The target is a bacterial glyoxalase.

Target sequence: MKKKFDKIDHIAIQVKNVKDSLNWYLKNFKCEEIYSDDTWAFLRFNNTKLALVTNIQHPPHFAILDKKINSNQKNVVKHRDNSISKYISDLDGNFIELIKYED

Starting minibinder: QQAERLRALRRLLRRAQRQAARSSGDHKQFFEYLIQVMANALDEGEVTARQLERFQRLFDQAVKRAQ

A model of the two together, with the target as the first chain:
Amino acid sequence: MKKKFDKIDHIAIQVKNVKDSLNWYLKNFKCEEIYSDDTWAFLRFNNTKLALVTNIQHPPHFAILDKKINSNQKNVVKHRDNSISKYISDLDGNFIELIKYED
Amino acid sequence: QQAERLRALRRLLRRAQRQAARSSGDHKQFFEYLIQVMANALDEGEVTARQLERFQRLFDQAVKRAQ
């Protein structure tokens, strides 16, 4: 039997200092640094990824893999890694990124 | 009420677009994300009071940080 639930690609939370928070997460959890710089970091967990961003750079959000979006739709953004995204919100204004990775 | 909320959303969207045009770097990027979410809500033709309140708060906070 095959379950067809949506996949969370990543969760993004806001932190005051990326380096301090990155070190705290690496110390307190079994996770792996994928990327970091002064403005953001990306951590791998078994079942998803966690982005640490500053409140200057990004609102908090989580991302869902969505194979249905395409570059012809309105409000779709193309990223440097050739992924495309569409940002929506829920009823309370929480940000959700619909993301698709291109081959 | 929905029409009034949509008019308020359009006004906020225009303000965010002006802020993005005057901003650079991370500040510009933040306004652009907010614009994307608001534009999608306008395209859907409906916005809740809770959504609009949060968009307004995020906009106000971003303006303060960009000063």

All structures and binding outcomes here are computed predictions, and none has been tested by experiment.

## Mutant 1: L34I

L34, on the binder's helix 2, only grazes target F95. Swapping it for isoleucine leaves the design about as likely to bind, by the model. I34 sits more snugly against F95, apparently to little effect, so the starting design remains the running best.

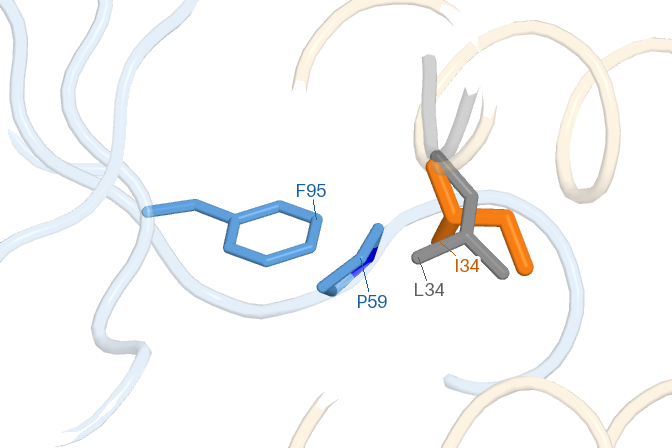
L34I near target P59 and F95, with the old side chain in gray, the new one in orange and target residues in blue. Each close-up shows one of several predicted models, with close polar atoms joined by dashes; the description keeps to bonds found in a majority of the models.

## Mutant 2: Y33F and R54K

Binder Y33 (helix 2) rests on target H58 and Y87, while binder R54 (helix 3) lies against target G93. The model finds the double mutant more likely to bind, and it becomes the running best.

F33 meets target P59, Y87 and F95, so losing the hydroxyl may let the ring settle into a more hydrophobic spot. K54 hydrogen-bonds to the target's G93 backbone and also reaches F95. Elsewhere, binder Q29 and N40 gain hydrogen bonds to target H58 and the Y87 backbone, respectively. This mutant alone cannot say which mutation helps.

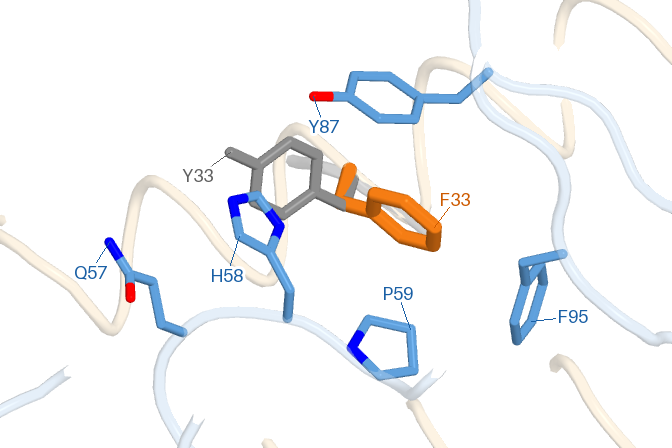
Y33F with target Q57, H58, P59, Y87 and F95.

## Mutant 3: A39Q and R65L

Binder A39 (helix 2) just brushes target N75, and binder R65, near the end of helix 3, leans on target N55 and hydrogen-bonds to its backbone. The predicted chance of binding hardly moves, and the pair is not kept. Q39 packs against N75, and L65 against target N55 and I56. The two mutations could each be neutral, or they could cancel.

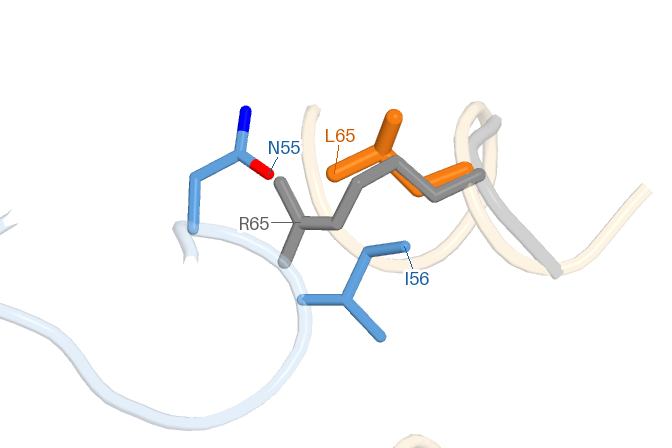
R65L beside target N55 and I56.

## Mutant 4: R65Q

Glutamine now replaces binder R65, the partner of target N55. By the model, binding is about as likely as before, so the running best stands. Q65 makes only glancing contact with target N55 and I56, which suggests that the arginine's hydrogen bond brings little net benefit.

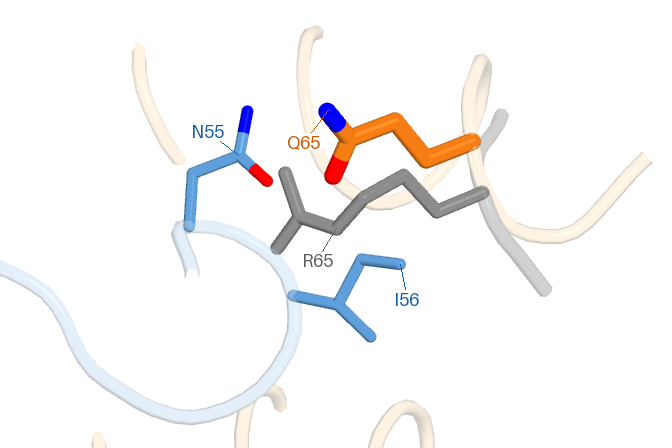
R65Q beside target N55 and I56.

## Mutant 5: F30A and V37Q

Both positions are on the binder's helix 2, where F30 covers target I56, H58 and P59, and V37 sits on target Y87, I88 and F95. This mutant is less likely to bind, by the model, and is dropped.

There is no reliable predicted pose to read contacts from. Plausibly, alanine leaves a gap against the target loop, while glutamine puts a polar amide on a hydrophobic patch. Either or both could be responsible.

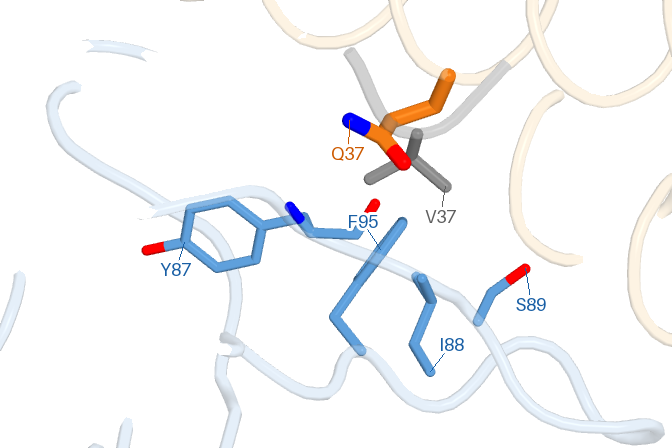
V37Q with target Y87, I88, S89 and F95.

## Mutant 6: Q29Y

Binder Q29, on helix 2, hydrogen-bonds to target H58. Tyrosine makes no real difference to the modelled likelihood of binding and is not carried forward. Its ring lies against target Q57 and H58, perhaps an even trade of a hydrogen bond for packing.

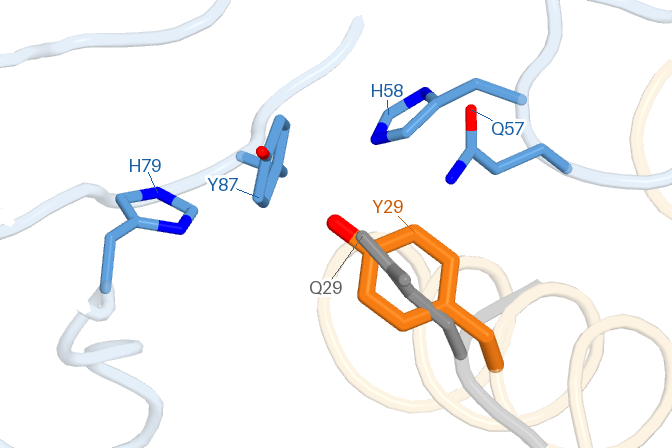
Q29Y with target Q57, H58, H79 and Y87.

## Mutant 7: D43K

This mutation reverses the charge of binder D43 (helix 2), which forms a salt bridge with target K74 and a hydrogen bond with target N75. Binding becomes less likely in the model, so aspartate stays. K43 loses both interactions and ends up near target K86, probably replacing attraction with repulsion.

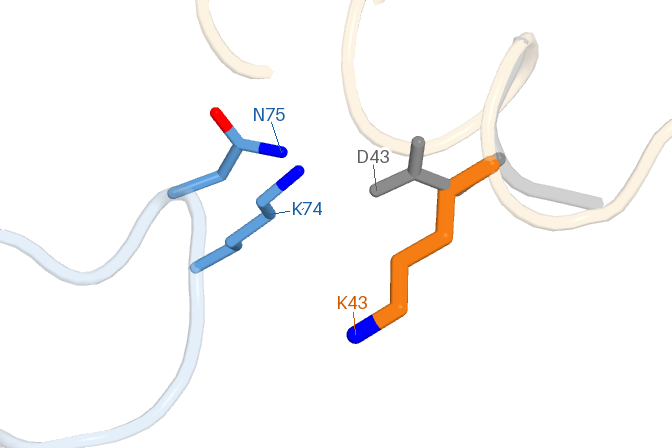
D43K next to target K74 and N75.

## Mutant 8: F55Y

Binder F55, on helix 3, presses against target S89 and F95. The model rates the tyrosine version less likely to bind, and it is set aside. The binder can no longer be placed with confidence. One possibility is that the added hydroxyl finds neither room nor a hydrogen-bond partner.

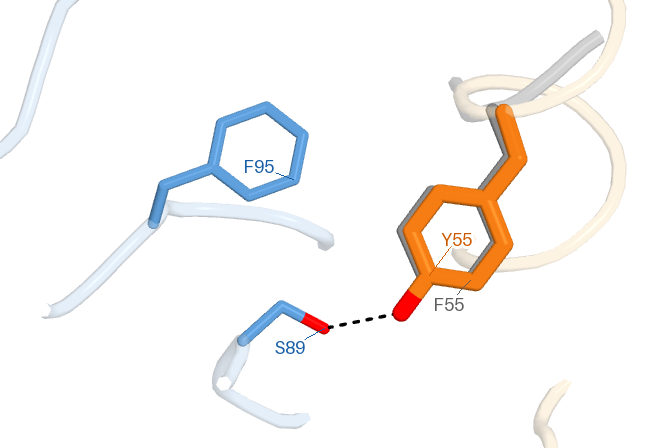
F55Y next to target S89 and F95.

## Mutant 9: R14A

R14 is on the binder's helix 1 and has no consistent contact with the target. With alanine there, the predicted likelihood of binding is essentially unchanged, and the running best stays. A14 makes no lasting contact either, as expected of a position outside the interface.

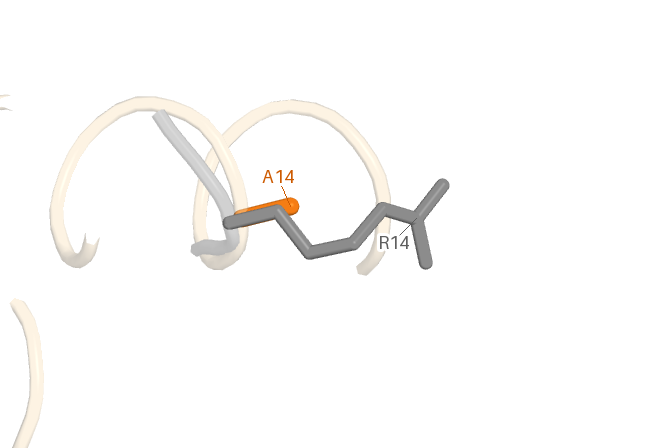
R14A, with no target residue close enough to draw.

## Mutant 10: R65L

Leucine again replaces binder R65, which contacts target N55, this time with A39 left alone. The design is more likely to bind, by the model, and takes over as the running best.

L65 gives up the backbone hydrogen bond but packs against both N55 and I56 of the target. A hydrophobic partner for I56 may be the advantage, one that glutamine does not supply. The comparison with mutant 3 suggests that A39Q offsets the gain there.

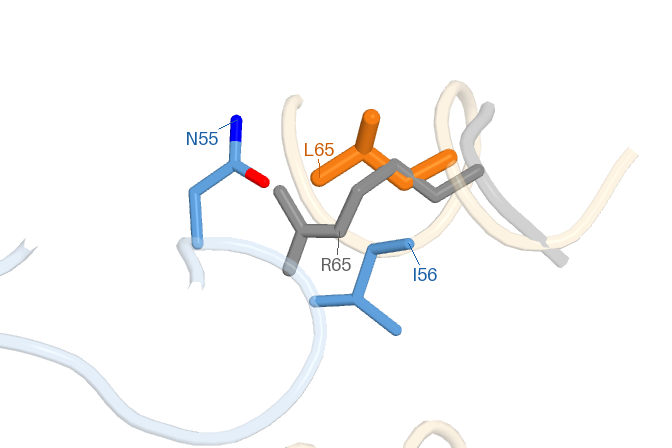
R65L with target N55 and I56.

## Mutant 11: Q36N

Binder Q36 (helix 2) touches target N75, V77 and Y87, and asparagine shortens it by one methylene. Predicted binding becomes more likely, so Q36N joins the running best.

N36 still packs against V77 and Y87, and it now hydrogen-bonds to the target backbone at N75 and Y87. The shorter side chain seems to hold its amide at a better distance to bridge these two stretches of chain.

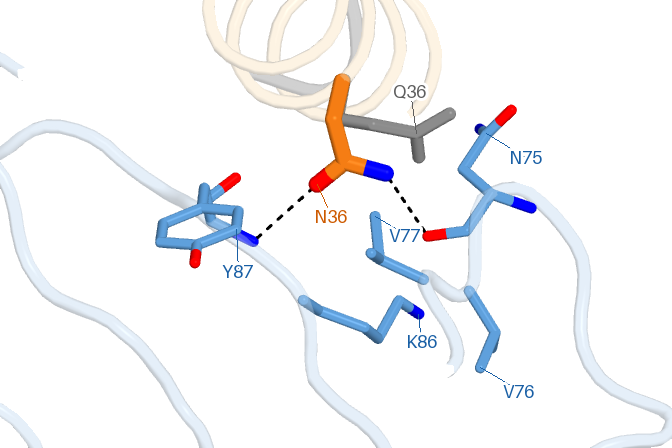
Q36N among target N75, V76, V77, K86 and Y87.

## Mutant 12: K28R and F30M

On the binder's helix 2, K28 has no steady partner, whereas F30 lies along the target loop from I56 to P59. Together the mutations make the design more likely to bind, by the model, and both are carried forward.

R28 also stays clear of the target. M30 keeps the loop contacts and adds a backbone-to-backbone hydrogen bond with target Q57, perhaps because a flexible side chain lets the main chains approach. That makes F30M the more plausible cause, although it is not tested alone.

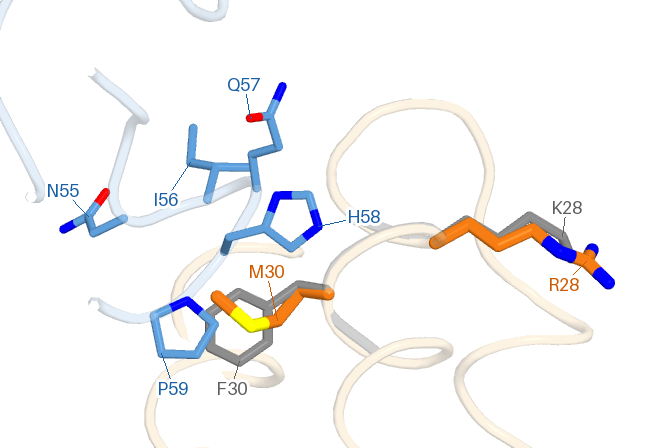
F30M and K28R, with target N55, I56, Q57, H58 and P59.

## Mutant 13: A39V and K54Y

In the running best, binder A39 touches target N75, while binder K54 rests on target G93 and hydrogen-bonds to the neighbouring D92 backbone. The model judges this mutant far less likely to bind, and neither mutation is kept.

No dependable pose emerges. Branched valine might crowd N75 or strain the helix, and tyrosine might be too bulky for the turn around G93, but the two effects cannot be separated.

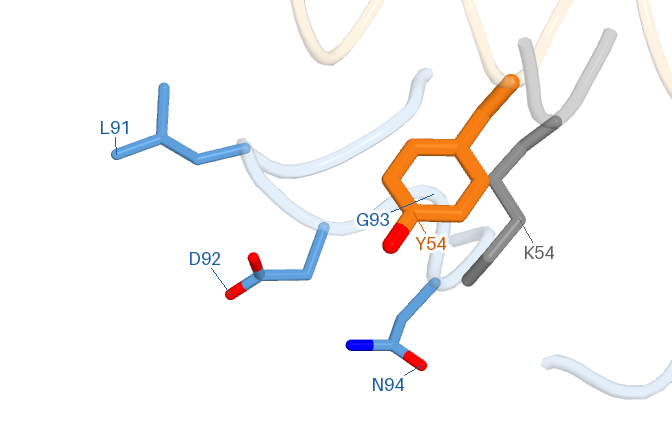
K54Y near target L91, D92, G93 and N94.

## Mutant 14: L65R

Binder L65, which sits against target N55 and I56, reverts to arginine. Binding is far less likely, by the model, so leucine stays. R65 touches only N55, without its earlier hydrogen bond, and binder M30 slips off target H58. This supports the idea that hydrophobic contact with I56 helps seat the binder along the loop.

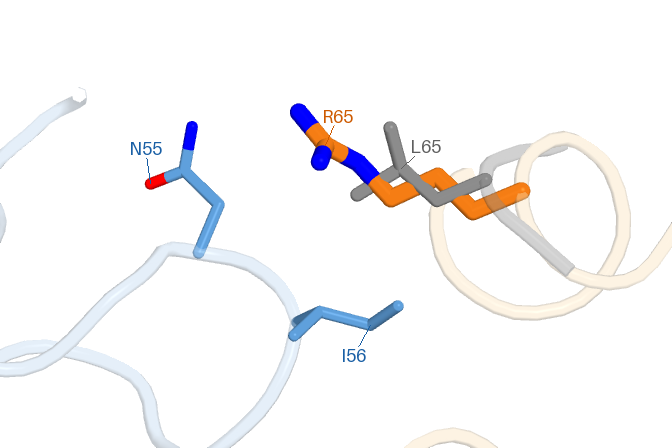
L65R beside target N55 and I56.

## Mutant 15: F33Y

This reversion restores the hydroxyl on binder F33, whose ring contacts target H58, P59, Y87 and F95. The modelled chance of binding falls sharply, and the running best is unchanged.

Y33 touches target Q57, H58 and Y87, leaving P59 and F95, while binder M30 loses target H58 and P59. The hydroxyl probably keeps the ring out of its hydrophobic site, which suggests that Y33F contributes to the gain in mutant 2.

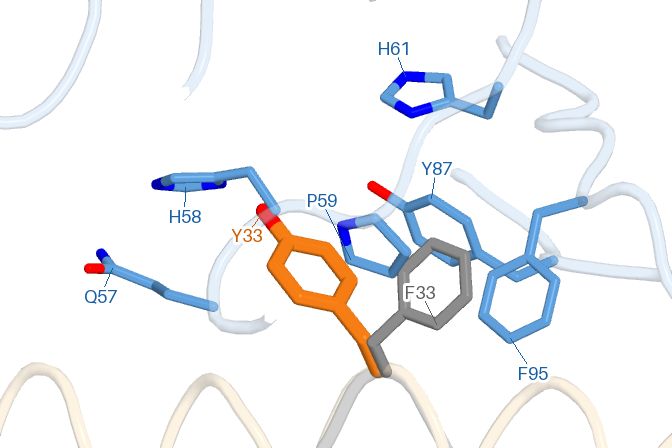
F33Y among target Q57, H58, P59, H61, Y87 and F95.

## Mutant 16: F33L and F55L

Leucines replace two binder rings: F33, on target H58, P59, Y87 and F95, and F55, on target S89 and F95. By the model, the result is much less likely to bind, so both phenylalanines remain.

Both leucines still reach F95, but L33 loses H58 and L55 loses S89. Hydrophobicity alone appears insufficient, and at least one of these positions probably needs the breadth of a ring.

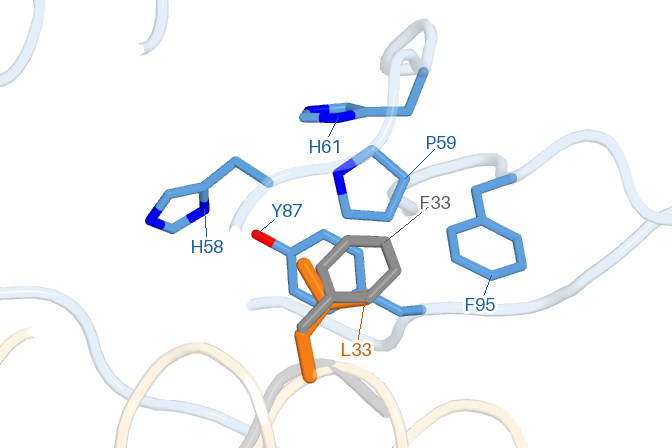
F33L among target H58, P59, H61, Y87 and F95.

## Mutant 17: N36P

Binder N36 bridges the target backbone at N75 and Y87 and packs against target V77 and Y87. Proline makes predicted binding far less likely and is discarded. P36 touches only N75 and cannot form those hydrogen bonds. It may also distort helix 2, since proline lacks the backbone NH that a helix relies on.

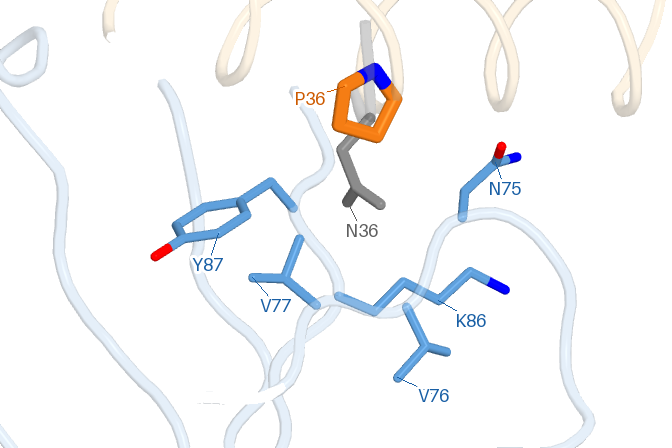
N36P among target N75, V76, V77, K86 and Y87.

## Mutant 18: L58V

Binder L58, on helix 3, contacts target P59 and F95. With valine, the model finds the design more likely to bind, making it the running best.

V58 touches only F95, so its own contacts do not explain the gain. However, binder F33 now reaches target H61 and binder N40 hydrogen-bonds to target N75. The smaller side chain may let helix 2 settle more closely.

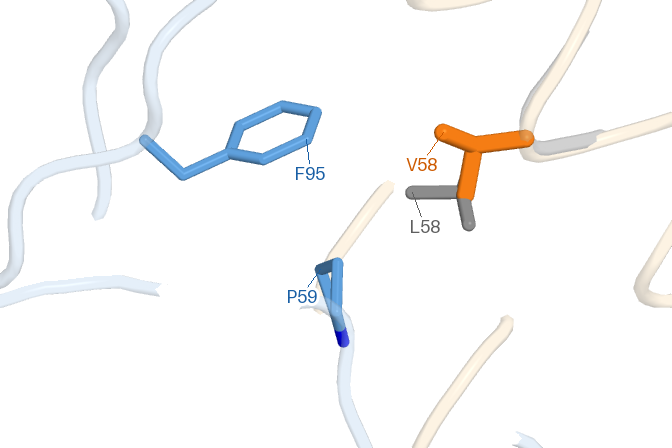
L58V next to target P59 and F95.

## The final design

Mutant 18 is the overall best, carrying K28R, F30M, Y33F, Q36N, R54K, L58V and R65L. By the model, it is far more likely to bind than the starting design, and its interface is predicted with confidence.

Final sequence: QQAERLRALRRLLRRAQRQAARSSGDHRQMFEFLINVMANALDEGEVTARQLEKFQRVFDQAVKLAQ

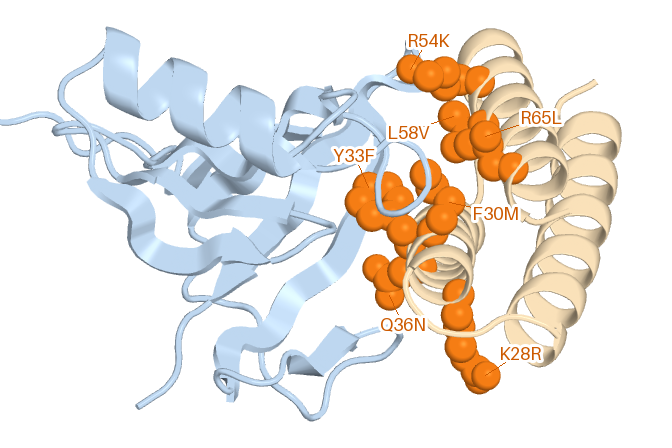
The whole final complex, with the target in pale blue, the binder in pale orange and side chains that differ from the start as orange spheres.

## What this target wants

The predictions favor a hydrophobic core over target P59, Y87 and F95, built from binder F33, V37, F55 and V58. Phenylalanine is preferred at 33 and 55, and valine does better than leucine at 58. Along the target's N55 to P59 loop, they favor nonpolar side chains: leucine at binder position 65 and, probably, methionine at 30.

Around that core, the favored design uses short polar residues. Binder N36 and N40 bond to the target backbone, and an acidic residue at 43 faces target K74. Binder T48, R50, Q51 and K54 hold the target's S89 to G93 stretch through hydrogen bonds and a salt bridge, though none is probed on its own.

The predictions argue against tyrosine at binder positions 33 and 55, lysine at 43, proline at 36 and arginine at 65. The pairs F30A with V37Q, A39V with K54Y, and F33L with F55L are also disfavored, with the blame within each pair unresolved.